A phenylalanine on a helix of Acinetobacter shikimate kinase lies at the heart of the site considered here, where all three CDR loops of a nanobody meet it. The structures and binding outcomes that follow are computer predictions, not measurements.

Target sequence: MLIHFIGPGGAGKTSLAKQFAIDFGAIYYDLDEHFMLKIGDISQFIAKYSYKEYAIKNIELYRSLITTINPDLINIIVCSSGFMTYPNELMDSYHEIKAQIEESSLTFLLLPSFELEICVKEIVRRQLQREYLNCSSWSEEKKIRNRFPLYINLKCQRFLTNEEPSKIAFELSKKIFIDKNTFQTI

Starting nanobody: QVQLQESGGGLVQAGDSLRLSCAASGRTSSIVQMGWFRQAPGKEREFVAGIILKIGSTHYADFVKGRFTISRDNVKNTVYLQMNSLKPEDTAVYYCAAARRLPTRGRPELYDYWGQGTQVTVSS

The two are predicted to dock like this:
Amino acid sequence: MLIHFIGPGGAGKTSLAKQFAIDFGAIYYDLDEHFMLKIGDISQFIAKYSYKEYAIKNIELYRSLITTINPDLINIIVCSSGFMTYPNELMDSYHEIKAQIEESSLTFLLLPSFELEICVKEIVRRQLQREYLNCSSWSEEKKIRNRFPLYINLKCQRFLTNEEPSKIAFELSKKIFIDKNTFQTI
Amino acid sequence: QVQLQESGGGLVQAGDSLRLSCAASGRTSSIVQMGWFRQAPGKEREFVAGIILKIGSTHYADFVKGRFTISRDNVKNTVYLQMNSLKPEDTAVYYCAAARRLPTRGRPELYDYWGQGTQVTVSS
């Protein structure tokens, strides 16, 4: 089983993935952590090469990662915040990967709200509370505002992260394990 | 370590009902699914029923659909198998099993812990 969590930084993707590991023995892979393990610091890479080169490399690492997962387990990919927002023309393989992820019934866009202004405010608040973030409220707000239309236009399922991770995990698990009649998955 | 102890087996007549219990002890917080398997003499161990402990979702092998019901008591760390309309073909040793991870897909090799088994015998 392969699950994707997509959405902005501060949406609760990693917290929900950790809760699934506790509740169901799921294994999660954070794509940003995977990049840093295999290549190096993301910000330094972008500064040295470009965001475009970062995005190309991140797609390549995603493809490599997917070939190594154990299909007999519940696998969760915690996608980078920009991963589903790259230009469609970036590479031919990206268009196909993005379409496959969007069309999957196990892809969930996580947002604290589906209302732009509420979502922006909450994401900025969460991101600025992280003690070692060196970003301004303006740069976080601009990033979220630019990406929000791209997120909302994705054809995947949406899920609110406006509750505690344990409650969100419980509700999402019912959707995955009860509503989808997933005996062959269980 | 987790220990599983089955109880409630015995000899019954065709058409009777029987309730099996499985109590889990030890590091039970690591268990995400419990289930029942059975093994008749000279046959492979086969899946009967499973339950996801956190959400109570249940799954059954096709041959027991509608006759058997799995349930849980998370306070007691116990699962039950209610077996109704028993047939001579249901005669087997019934094993409780527990898994630390999903999915198991009814496959014995994906379960981490096993009970000793309890005999169920259904006479004609």

Numbering is sequential along each chain rather than by antibody convention, and the phenylalanine is target F24. Each mutant is made from the template, the best design so far.

## Mutant 1: I52→N

I52→N is predicted to destabilize the complex severely. In CDR2, I52 rests against target F24, F177 and I186. The mutant has no reliable pose, but a polar amide probably sheds water here without finding compensating hydrogen bonds.

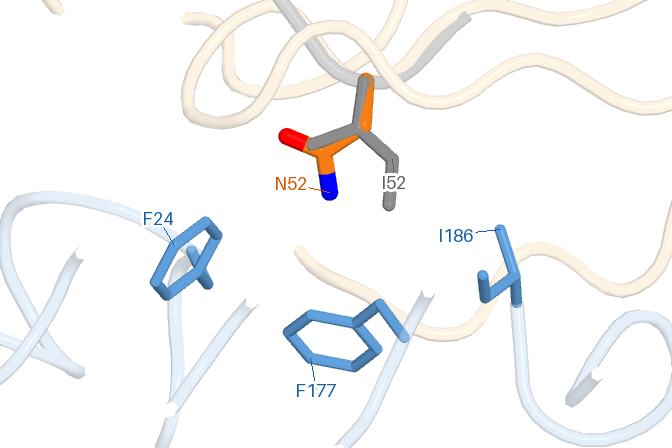
I52→N overlaid on the template pose, with the old side chain gray, the new one orange and target F24, F177 and I186 blue. The close-ups each come from a single predicted structure, whose polar contacts are dashed; only those that persist from model to model count as bonds in the text.

## Mutant 2: I55→D and T104→Y

Together, I55→D and T104→Y bring a large predicted destabilization. Binder I55 nestles among target F24, F170, S173, F177 and I178, whereas T104 in CDR3 only grazes target I186. A carboxylate among aromatic rings is a plausible cause, although the tyrosine may share the blame.

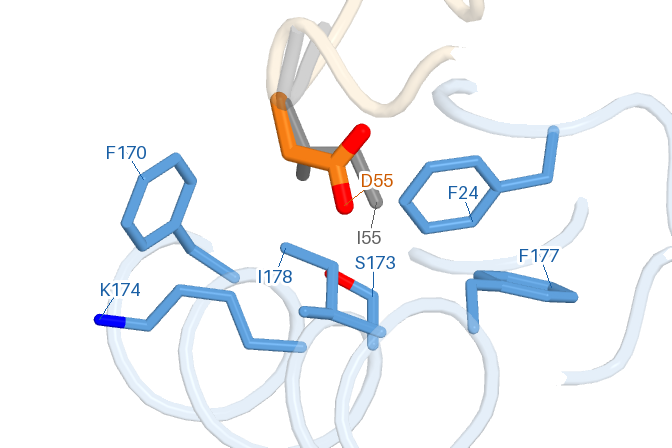
I55→D overlaid near target F24, F170, F177 and I178.

## Mutant 3: P103→E

Predicted stability falls sharply with P103→E. The CDR3 proline lies against target D72, L73 and I186. Glutamate removes a backbone constraint and brings a long acidic side chain near D72, but without a dependable pose the cause remains open.

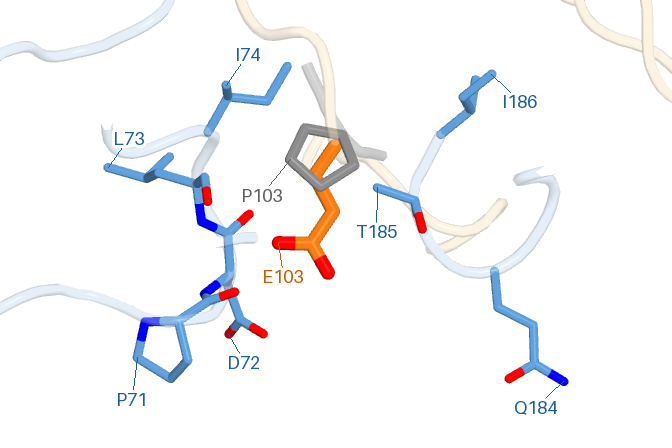
P103→E overlaid near target D72, L73 and I186.

## Mutant 4: K54→Y and H59→I

K54→Y with H59→I is predicted to destabilize the complex greatly. Binder K54 lies along target D23 and F24 and forms a salt bridge with D23, while binder H59 touches target I186. Tyrosine cannot keep the charge pair, though neither mutation is tested separately.

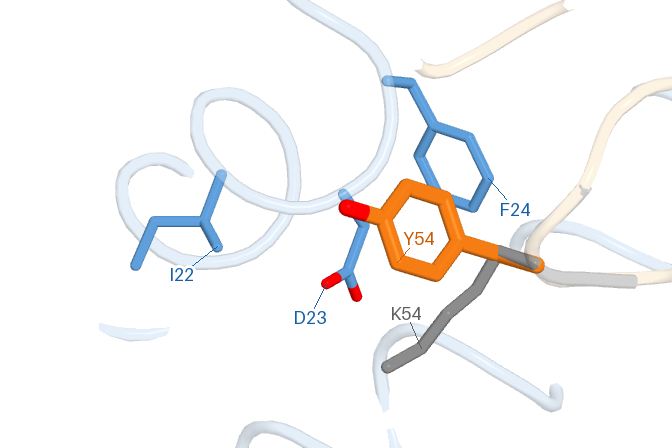
K54→Y overlaid near target I22, D23 and F24.

## Mutant 5: L102→Y and R105→L

The modelled complex is far less stable with L102→Y and R105→L. Binder L102 fits among target F24, I74 and F177, its backbone hydrogen-bonded to that of F24. Binder R105 pairs with target D72 and hydrogen-bonds to the target backbone at Q184 and I186. Tyrosine may crowd the first site, while leucine gives up the charge at the second.

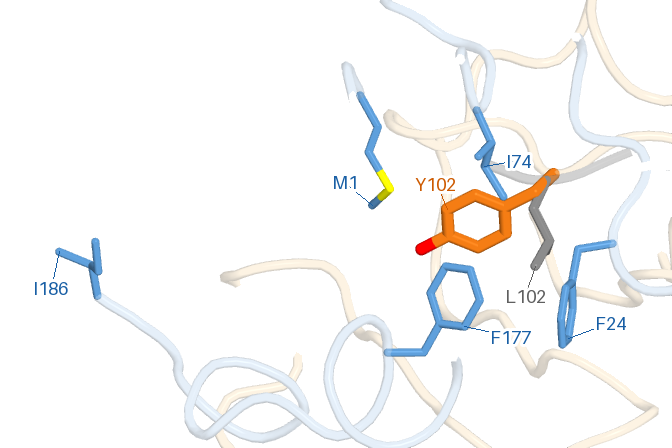
L102→Y beside target F24, I74 and F177.

## Mutant 6: I55→T

I55→T alone is predicted to destabilize the complex severely. Threonine keeps isoleucine's branching but is shorter and carries a hydroxyl. The patch formed by target F24, F170 and F177 therefore seems to need nonpolar bulk, beyond the mere absence of charge.

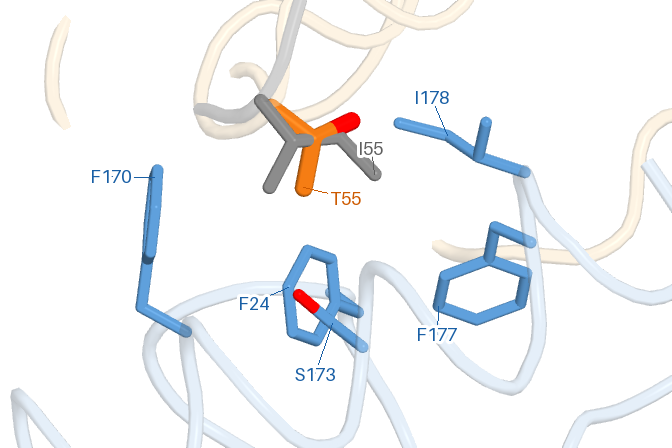
I55→T overlaid near target F24, F170, S173, F177 and I178.

## Mutant 7: R101→K

R101→K leaves predicted stability essentially unchanged and is not adopted. Lysine still touches target G25 but loses arginine's hydrogen bond to that backbone and its contact with target I27. Binder S57 also parts from target I178. These interactions appear to contribute little.

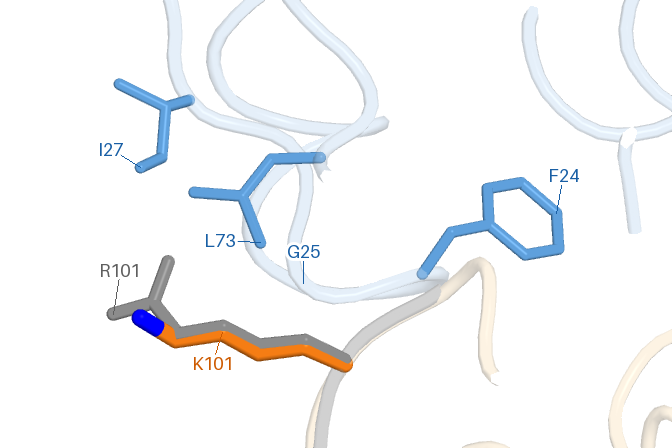
R101→K beside target F24, G25, I27 and L73.

## Mutant 8: I52→E and R105→F

A large predicted destabilization follows I52→E and R105→F. The first puts a charge beside target F24 and F177, and the second removes the charge that pairs with target D72. Either mismatch could be responsible.

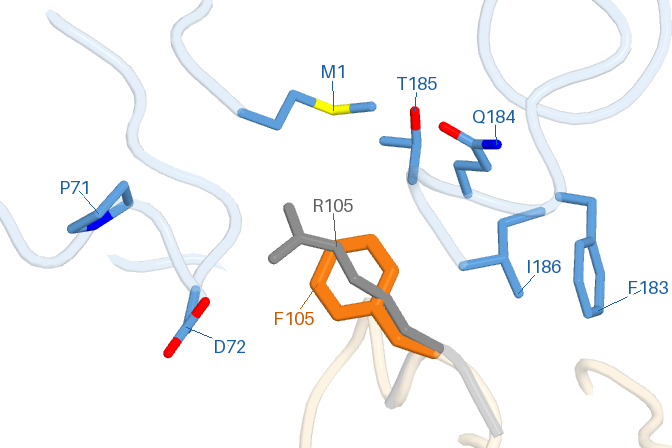
R105→F overlaid near target D72, Q184 and I186.

## Mutant 9: K54→I and R105→M

Combining K54→I with R105→M is predicted to destabilize the complex greatly. Both new side chains can offer nonpolar contact, but neither can replace the salt bridges to target D23 and D72. This suggests that at least one charge pair matters.

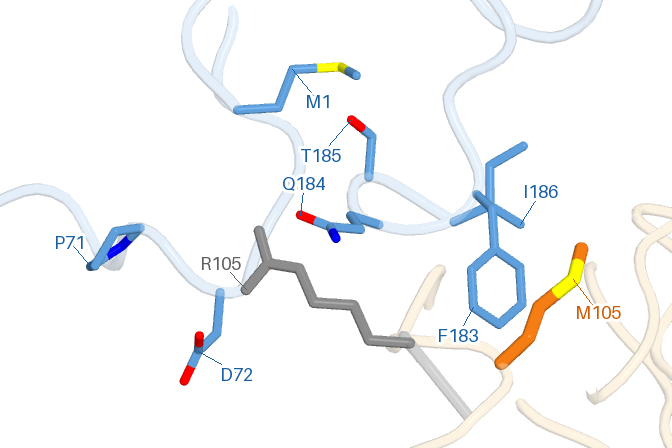
R105→M overlaid near target D72, Q184 and I186.

## Mutant 10: S57→E and P103→D

S57→E with P103→D is predicted to be about neutral, so the starting design remains the template. Binder E57 keeps the contact with target I178, while D103 only brushes target D72. Binder T104 gains contact with target F183, and binder R107 reaches D72 and hydrogen-bonds to its backbone. These gains may offset contacts lost by binder F47, I52 and I55. An acid at 103 is thus tolerable in this setting, so charge alone does not readily explain mutant 3.

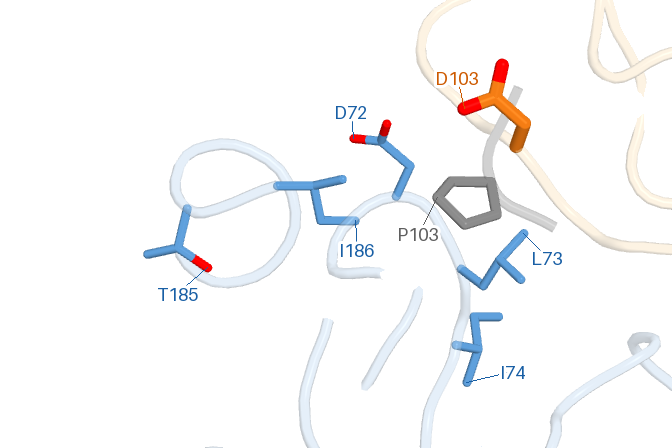
P103→D beside target D72, L73 and I186.

## Mutant 11: P103→G and T104→V

P103→G and T104→V are predicted to stabilize the complex, and both enter the template. The pose shifts, and glycine makes little contact. Where threonine only grazed target I186, valine lies against target M1, D72 and F183 and forms a backbone-to-backbone hydrogen bond with D72.

Binder R107 also meets D72, and binder S57 hydrogen-bonds to the backbone of target F177. Binder F47, I52 and K54 lose contact with target F183, I186 and F24, respectively. Valine's nonpolar surface may drive the gain, but glycine's flexibility could also contribute.

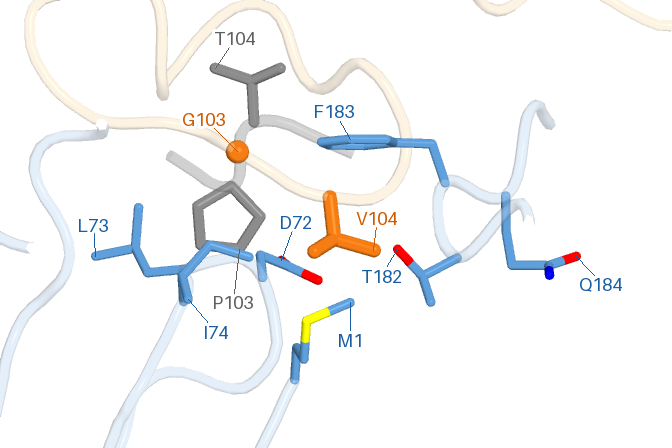
T104→V and P103→G near target M1, D72, L73 and F183, with the old binder overlaid on the new pose.

## Mutant 12: R100→W

R100→W strongly destabilizes the modelled complex. The arginine scarcely reaches target F24 and G25, so its contacts do not explain the loss. A bulky indole might disturb the shape of CDR3.

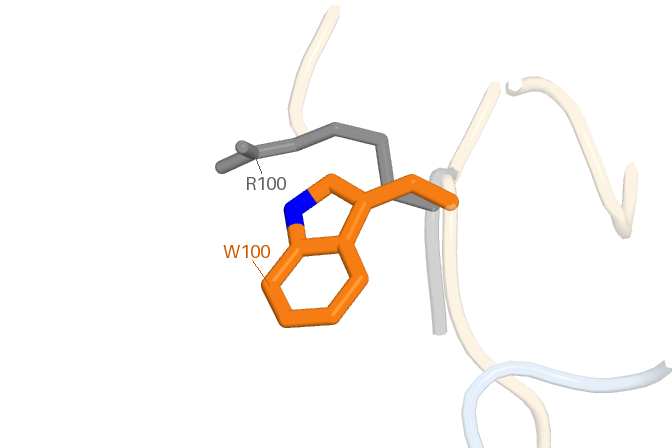
R100→W overlaid on the template pose, with no target residue near enough to draw.

## Mutant 13: Q33→L and R107→K

Predicted stability rises with Q33→L and R107→K, and both are carried forward. In CDR1, glutamine's faint contact with target F183 gives way to a leucine with no consistent target partner. Lysine preserves the packing and salt bridge that arginine makes with target D72, and binder K54 regains target F24. These small differences do not reveal which mutation helps.

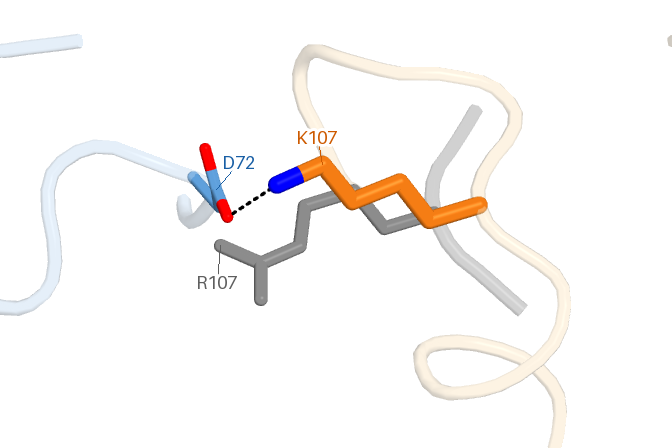
R107→K beside target D72.

## Mutant 14: I55→T and R105→Y

I55→T paired with R105→Y is predicted to destabilize the complex severely. In this template, I55 still sits among target F24, F170, S173 and F177, while R105 leans on target I186. Given mutant 6, threonine could account for the loss, leaving tyrosine's effect unknown.

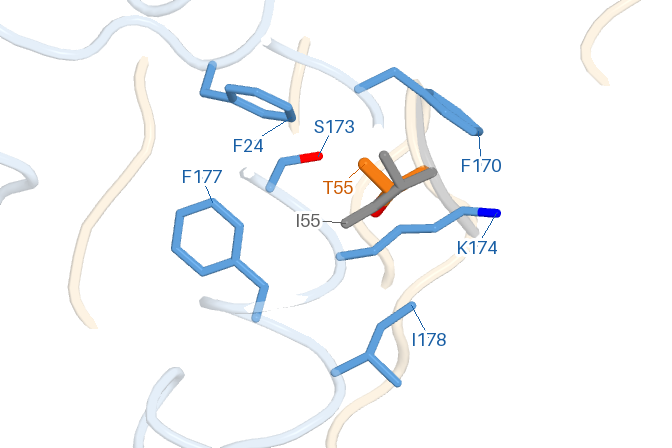
I55→T overlaid near target F24, F170, S173 and F177.

## Mutant 15: G103→P

The reversion G103→P is predicted to stabilize the complex and joins the template. Glycine brushes only target D72, whereas proline also lightly touches target L73 and F183. Binder R101 gains contact with L73 and binder R105 with D72, although binder S57 loses its hydrogen bond to target F177. Proline may help by stiffening the loop, and its return points to V104 as the useful mutation in mutant 11.

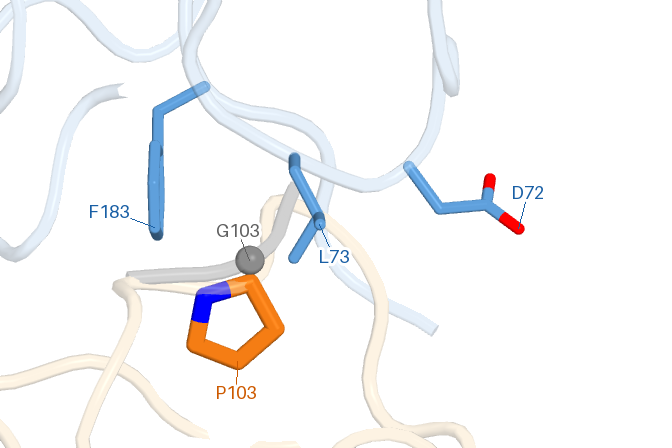
G103→P beside target D72, L73 and F183.

## Mutant 16: K54→N

With K54→N, predicted stability drops steeply. Lysine lays its hydrocarbon stem against target F24 and pairs its charge with target D23. The short, neutral asparagine probably serves neither role well.

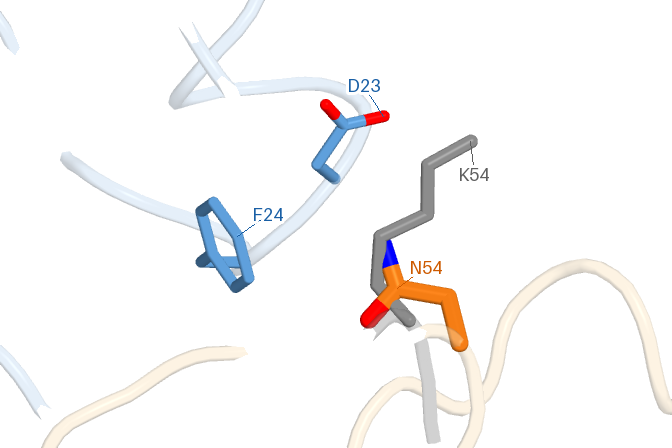
K54→N overlaid near target D23 and F24.

## Mutant 17: S57→N and L102→R

S57→N and L102→R are predicted to destabilize the complex greatly. Binder S57 touches target I178, and its position accepts glutamate in mutant 10. The likelier cause is therefore arginine's charge in the nonpolar niche of target F24, I74 and F177, though this is not isolated.

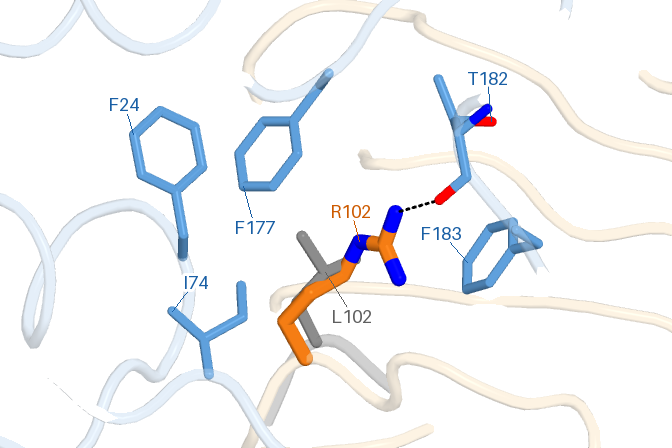
L102→R beside target F24, I74 and F177.

## What the site favors

The best design is mutant 15, which differs from the start by Q33→L, T104→V and R107→K. It is predicted to form a far more stable complex, with a confidently modelled interface.

Final nanobody: QVQLQESGGGLVQAGDSLRLSCAASGRTSSIVLMGWFRQAPGKEREFVAGIILKIGSTHYADFVKGRFTISRDNVKNTVYLQMNSLKPEDTAVYYCAAARRLPVRGKPELYDYWGQGTQVTVSS

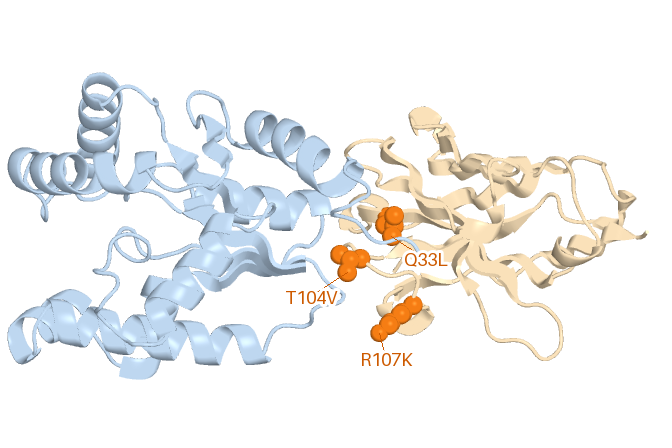
The final complex, with the target pale blue, the binder pale orange and the changed side chains L33, V104 and K107 as orange spheres.

The predictions favor aliphatic side chains at binder positions 52, 55 and 102, covering the aromatic patch around target F24 and F177. Positive charges flank this core, with binder K54 facing target D23, and binder R105 and K107 facing target D72. In CDR3, they favor proline at 103 followed by a valine that lies against target M1 and D72, while positions 57 and 101 allow some variation.

They disfavor polar or charged replacements in the core, a short neutral residue at 54 and tryptophan at 100. Enlarging binder L102 or removing the charge of binder R105 also looks unfavorable, although that evidence comes only from paired mutations.